Researcher: The target is a glyoxalase-like domain-containing protein from an unclassified Rhodobacter.

Target sequence: MFKLDHLAISCTDLAQGRTKIEALLGLPFQTGGQHAYYGTHNLLMGMEDGLYLELIAIDPSARKQTKGPRWFGLDHFTGPPRLSNWLCSCADLTKALTLSPPEAGQEVPLQRGYVRWKIAVPPDGGLPYGGAWPSLIEWDKDSAHPTQILTPQPVALQKITVTHPLADQIEQALGGLLHDGRFTLQKGAQITLSATFKTPKGQVTL

Starting minibinder: MINFKDSLLYNVLEENPQIRKEFKEWLKKQKDGEKNVKILDKLMKTGELTEEEFKELLKLFVKFVAEKRAQ

This is the structural model for those sequences.
């Protein structure tokens, strides 16, 4: 069974992305860290209901350690900050992948400091189904979840809508695995992820 | 010794001085409070802790945050 874990906004420059997304939400990010293996850095925002929001970019000051592409499709990301990825946690990533289409990617063990996790990453560093299939993550049992450390902000996810031309195929595979009333999958020509948040300034859609 | 200035715990405490102050006062009231305050000060000053010291401080911070949210 999959559980919604967090959402990710990609941007080409972390400081500029921070300015834009903080202005839209009316709420501040906190420093996340660096993923030296993939050469990225991020900012995090604790949300209500045990979720968090990640803003991620290629770190121009770092050399990636992976010999392959960066993750989250960042090698090919262009344009303004936008919601590009959503992540679901699972208790056993190996088992979750046997229940997933091959596009879900391959298990990659990672660590940052003494936090360990496993994440499914497609071999090309992209996103499964262009981001329509959730990126799967298994947190190590001894690690604290970021929401147990982050300062929660008064922001709640109301809805996440995923649009994909193969939505019927994706729904057939995903519908028994993820049970979350906030999630909607719909058919459409363009691949999009959109999320509506409740904030102190009202509803915001990214 | 390992340096933990790349940890999320360090970043949260470094960027939020009021939370750090509240956590420090909360630690003084806990079992082994004097020892754990020294560990917190060492994290913030040098970042150099043993794995065991960092794991214990992290568990205490998670407990502190959980208690603060319940109030």
């Amino acid at each position: 069974m999959f559980k919604l874990d967090h959402l990710a906004i990609s941007c080409t420059d972390l400081a500029q992305g921070r300015t834009k997304i903080e202005a839209l939400l009316g709420l501040p990010f906190q420093t996340g860290g660096q993923h030296a293996y993939y050469g990225t850095h991020n900012l995090l925002m604790g949300m209500e209901d045990g979720l968090y929001l990640e803003l991620i970019a290629i770190d121009p000051s770092a050399r990636k350690q992976t010999k392959g592409p960066r993750w989250f499709g960042l090698d090919h990301f262009t344009g303004p900050p936008r919601l590009s990825n959503w992540l679901c946690s699972c208790a056993d990533l190996t088992k979750a992948l046997t229940l997933s289409p091959p596009e879900a990617g391959q298990e990659v063990p990672l660590q940052r400091g003494y936090v360990r996790w496993k994440i499914a990453v497609p071999p090309d560093g992209g996103l499964p189904y262009g981001g329509a299939w959730p990126s799967l993550i298994e947190w190590d049992k001894d690690s604290a979840h970021p929401t147990q450390i982050l300062t929660p902000q008064p922001v709640a996810l109301q809805k996440i809508t995923v649009t994909h031309p193969l939505a019927d195929q994706i729904e057939q595979a995903l519908g028994g695995l993820l049970h979350d009333g906030r999630f909607t999958l719909q058919k459409g020509a363009q691949i999009t992820l959109s999320a509506t948040f409740k904030t102190p300034k009202g509803q915001v859609t990214l | 010794m390992i340096n933990f200035k790349d940890s999320l715990l360090y970043n949260v405490l470094e960027e939020n001085p009021q939370i750090r102050k509240e956590f420090k006062e909360w630690l003084k009231k806990q079992k082994d409070g004097e020892k754990n305050v020294k560990i917190l000060d060492k994290l913030m000053k040098t970042g150099e802790l043993t794995e065991e010291e960092f794991k214990e401080l992290l568990k205490l911070f998670v407990k502190f945050v959980a208690e603060k949210r319940a109030q």

Modeller: Nothing here is assayed; every structure and every effect on binding is a model's prediction.

Researcher: The first step combines L8I, N11L and F61I. In the binder, Leu8 rests against the target's Leu44, Pro146, Ile149 and Leu150, Asn11 touches Thr31 and hydrogen-bonds to Gly32's backbone, and Phe61 meets Ile149. How does the variant fare?

Modeller: Far worse than the start, by prediction, so the start remains the incumbent. Ile8 misses Leu44 and Leu150, Leu11 cannot make the side-chain hydrogen bond, and Ile61 keeps Ile149. Either loss could matter.

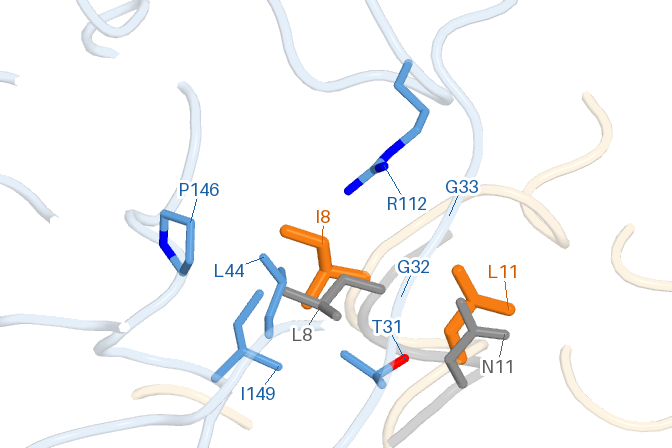
L8I and N11L near target Thr31, Gly32, Leu44 and Ile149, with old side chains gray, new ones orange and target residues blue. The close-ups each come from a single predicted structure, whose polar contacts are dashed; only those that persist from model to model count as bonds in the text.

Researcher: V62N replaces a valine lying against the target's Gln148. I only have budget for improvements. Does it qualify?

Modeller: It doesn't; predicted binding drops sharply. No reliable pose emerges. Asparagine is more polar and a poor helix former, which may hurt here.

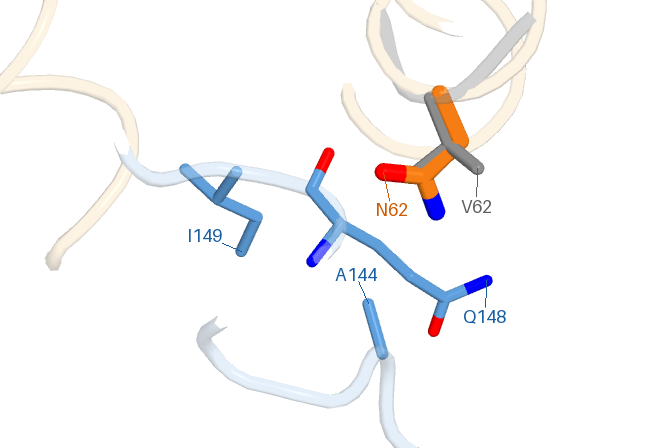
V62N overlaid on the earlier pose, with target Ala144, Gln148 and Ile149.

Researcher: E15N comes with F61L. Glu15 hydrogen-bonds to both the side chain and backbone of the target's Thr31, while Phe61 contacts Ile149. Does this strengthen, weaken or preserve binding?

Modeller: Weakens it, by this estimate. The shorter Asn15 loses the backbone bond, Leu61 only grazes Ile149, and the binder's Leu8 slips off Leu44 and Leu150. Both replacements may lack reach.

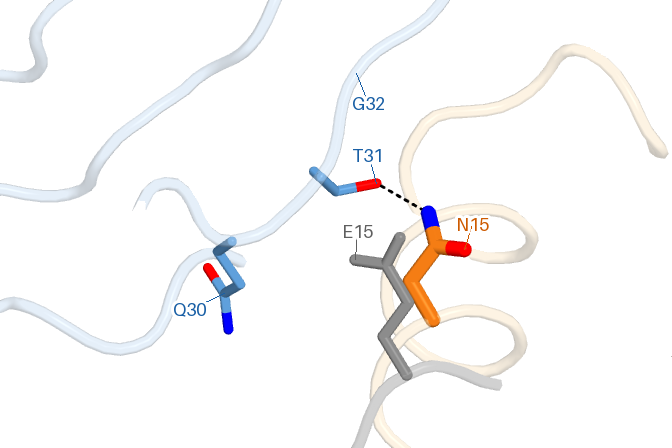
E15N beside target Gln30, Thr31 and Gly32.

Researcher: L43F changes a residue in the binder's third helix with no lasting target contact. How does it compare?

Modeller: About equally in the prediction, so it is not kept. Phenylalanine stays off the target too, presumably leaving its extra bulk nothing to offer.

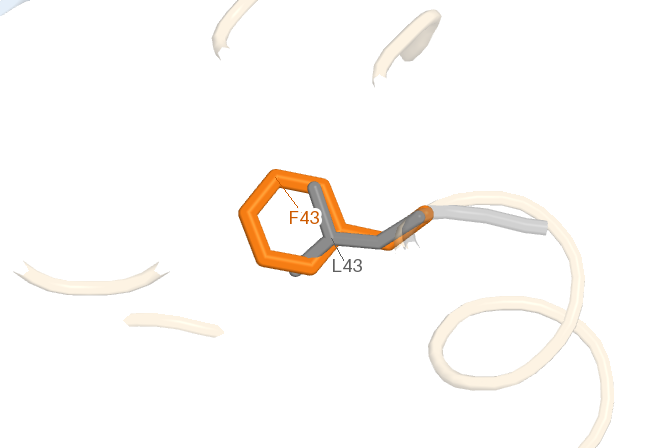
L43F, with no target residue close enough to draw.

Researcher: Does F61Y with A70K earn a place in the budget? Phe61 sits on the target's Ile149, and Ala70 has no steady partner.

Modeller: It does; predicted binding rises, and both mutations enter the incumbent. Tyr61 keeps a ring on Ile149, while Lys70 stays clear. The hydroxyl might suit a partly exposed site, but the contacts neither explain the gain nor assign the credit.

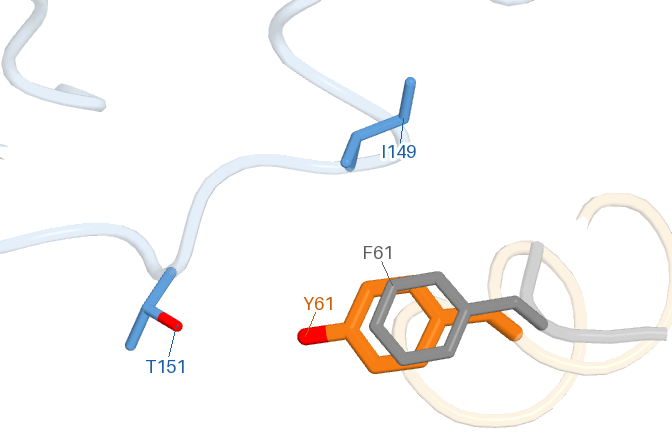
F61Y beside target Ile149 and Thr151.

Researcher: Next are L8D, E51A and F54M. Leu8 occupies the target's hydrophobic patch around Leu44 and Ile149; Glu51 and Phe54 lean on Tyr114. Your estimate?

Modeller: Much weaker binding, with no dependable pose. Burying aspartate's charge in that patch is a plausible cause, though the other mutations could contribute.

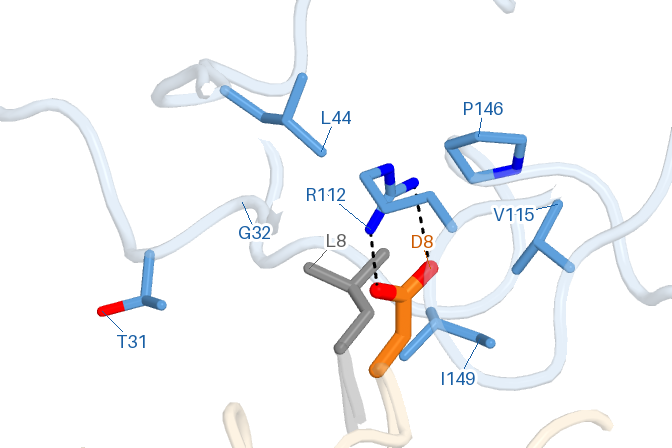
L8D with target Leu44, Arg112, Pro146 and Ile149.

Researcher: Arg69 hydrogen-bonds to the backbone of the target's Thr147 and touches Pro152. How does R69K fare?

Modeller: About level with the incumbent, as modelled, so arginine stays. Lysine keeps Pro152 but loses the hydrogen bond, suggesting that bond is worth little.

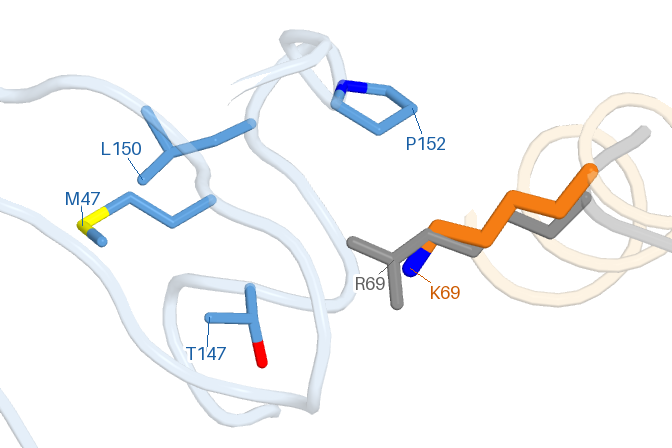
R69K near target Thr147, Leu150 and Pro152.

Researcher: Val65 just brushes the target's Gln148 and Ile149. Does V65N qualify as an improvement?

Modeller: Yes; computed binding goes up, and it joins the incumbent. Asn65 hydrogen-bonds to the backbone of Gln148 and Leu150. Its amide can both donate and accept, probably satisfying backbone groups that valine could not.

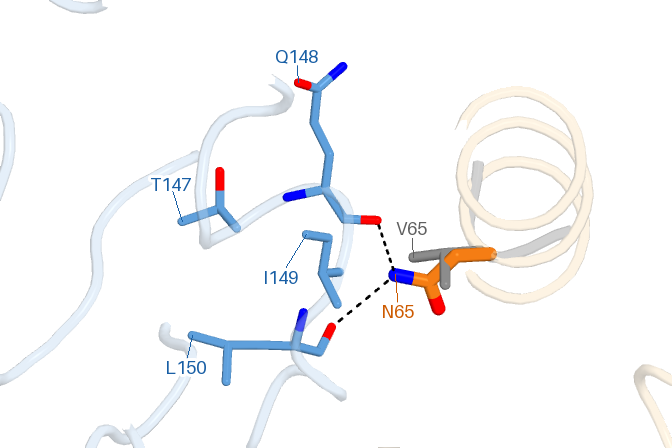
V65N alongside target Gln148, Ile149 and Leu150.

Researcher: Lys24, in the binder's second helix, has no persistent target contact. Would K24R strengthen, weaken or preserve binding?

Modeller: Preserve it, by this estimate, and it is set aside. Arginine retains the charge and likewise finds no partner.

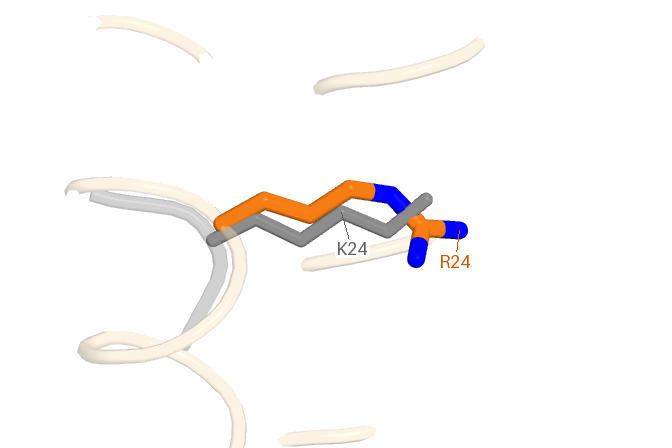
K24R, with no target residue within drawing range.

Researcher: L8N alone changes the leucine touching the target's Leu44, Pro146, Ile149 and Leu150. How does that compare?

Modeller: It is predicted to fare far worse. Asn8 gains a hydrogen bond to Arg112 but retains only Ile149 from the patch, and the binder's bonds to Gln30 disappear. A polar bond apparently cannot replace leucine's hydrophobic fit.

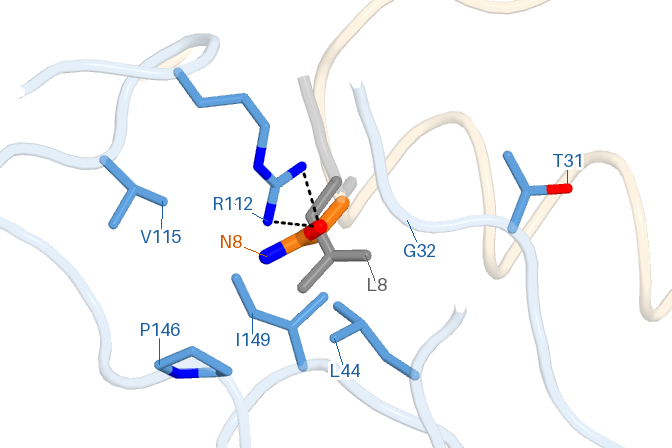
L8N among target Leu44, Arg112, Pro146 and Ile149.

Researcher: Would L8H with E15D be worth funding? Leu8 covers that same patch, and Glu15 now bonds to the target's Gln30 as well as Thr31.

Modeller: No; expected binding falls steeply. His8 behaves like asparagine, bonding to Arg112 and keeping only Ile149. Asp15 holds Thr31 but loses Gln30. I suspect the uncovered patch, although histidine is not tested alone.

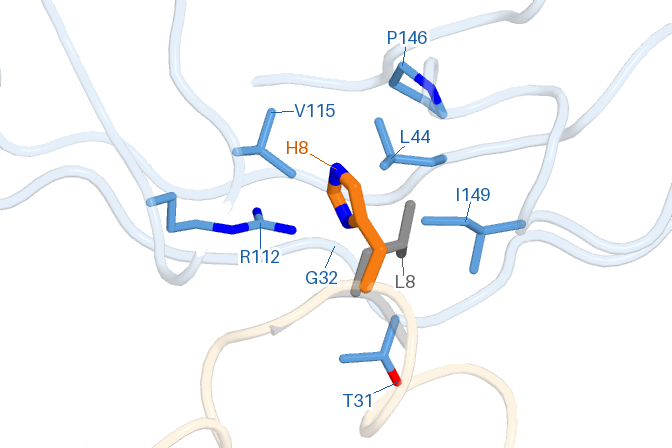
L8H among target Leu44, Arg112, Pro146 and Ile149.

Researcher: Consider E15P, E51A and V62N. On the target, Glu15 bonds to Gln30 and Thr31, Glu51 skims Tyr114, and Val62 meets Gln148. Which way does binding move?

Modeller: It weakens greatly, by this estimate. Pro15 forfeits the hydrogen bonds and may distort its helix. Ala51 contacts Tyr114, and Asn62 still reaches Gln148, but V62N was already costly alone, so proline need not be the whole cause.

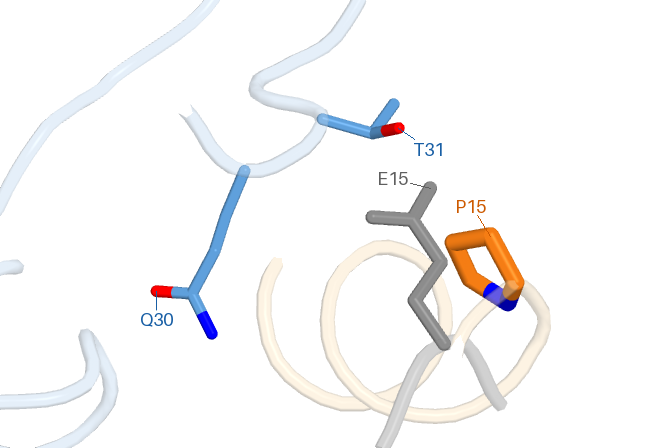
E15P next to target Gln30 and Thr31.

Researcher: Lys68 forms no stable contact with the target. How does K68R do?

Modeller: About the same in the model, so the incumbent stands. Arg68 grazes the target's Thr151, probably too lightly to matter.

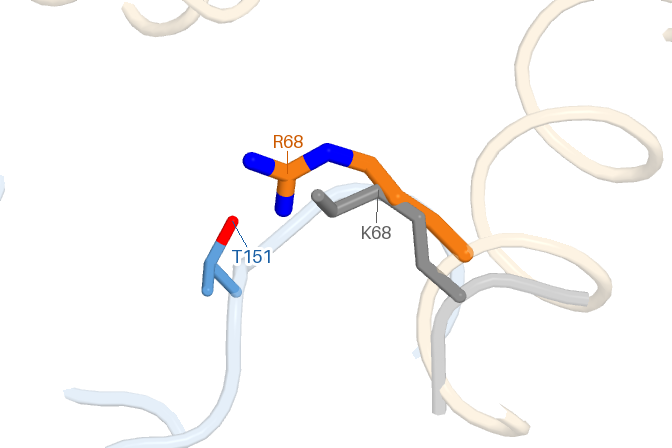
K68R near target Thr151.

Researcher: Phe4 lies on the target's Tyr114, and Arg69 on Pro152. Does F4E with R69M make the cut?

Modeller: It doesn't; predicted binding is flat. Glu4 touches Gly113 and Tyr114 and bonds to the latter's backbone, while Met69 keeps Pro152. New contacts around that loop may offset others lost at Gln30.

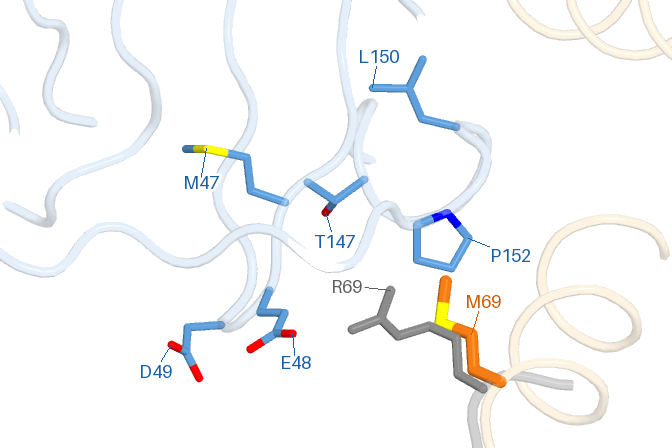
R69M near target Thr147, Leu150 and Pro152.

Researcher: Now take M1S, K68R and R69A. Met1 and Lys68 have no regular partners, and Arg69 rests on the target's Pro152. Stronger, weaker or unchanged?

Modeller: Stronger, by this estimate, and all three join the incumbent. Ser1 stays free, Arg68 skims Thr151, and Ala69 hardly reaches Pro152. The contacts don't account for the gain. K68R was neutral alone, and neither of the others is isolated.

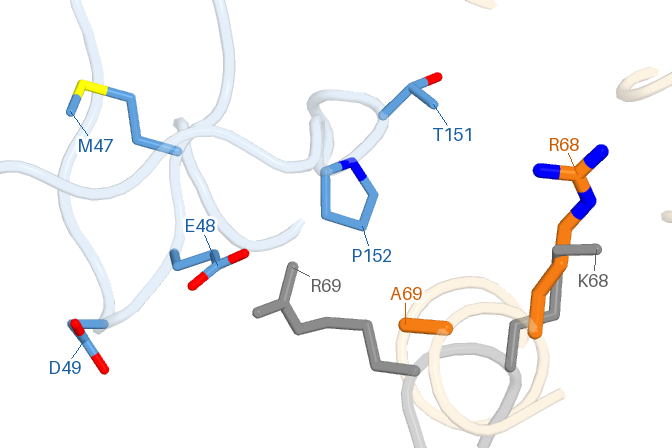
R69A and K68R near target Thr151 and Pro152.

Researcher: How about L8P, E15Q and N16Y? Leu8 fills the target's hydrophobic patch, Glu15 bonds to Thr31, and Asn16 brushes Gln30.

Modeller: They fare far worse in the prediction and are dropped. Pro8 leaves the patch for Val115, and Gln15 touches Thr31 without hydrogen bonds. Tyr16 rests on Gln30 and bonds to Thr31's backbone, seemingly too little compensation for those losses and possible helix strain from proline.

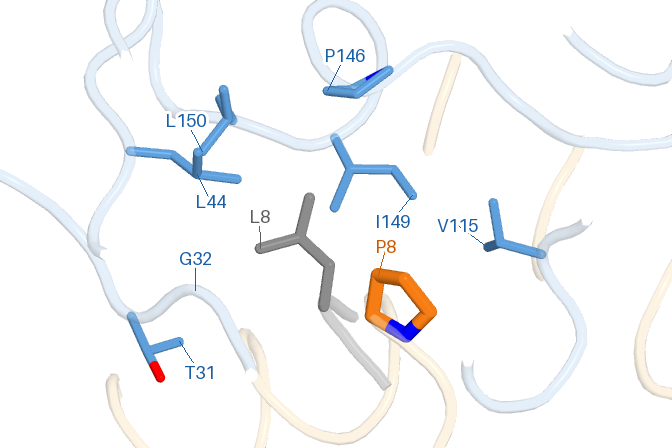
L8P with target Leu44, Val115, Pro146 and Ile149.

Researcher: Which design comes out best overall?

Modeller: The one carrying M1S, F61Y, V65N, K68R, R69A and A70K. It is predicted to bind far better than the start, with a confidently modelled interface.

Final sequence: SINFKDSLLYNVLEENPQIRKEFKEWLKKQKDGEKNVKILDKLMKTGELTEEEFKELLKLYVKFNAERAKQ

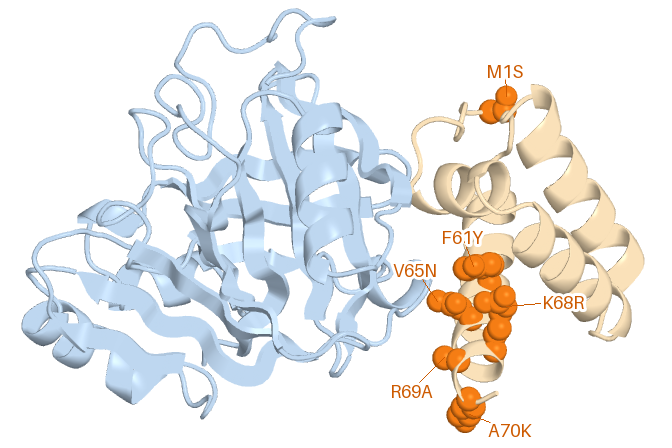
The final complex, with the target pale blue, the binder pale orange and changed side chains as orange spheres.

Researcher: What does this target want from a binder?

Modeller: The predictions favor leucine at binder position 8, covering the target's Leu44, Pro146, Ile149 and Leu150. The binder's Leu9, Leu58 and an aromatic residue at 61 also gather around Ile149, with Val62 against Gln148. Polar groups are favored where they meet target backbone: Asn11 at Gly32, Glu15 at Thr31 and, with the clearest evidence, Asn65 at Gln148 and Leu150. The binder's Phe4, Phe54 and Lys55 flank Tyr114, while positions 4 and 69 appear tolerant.

The predictions argue against asparagine at 62 and against replacing Leu8, especially with a polar residue. Every variant altering Glu15 also scores poorly, though always alongside other mutations. Conservative swaps away from the interface offer little.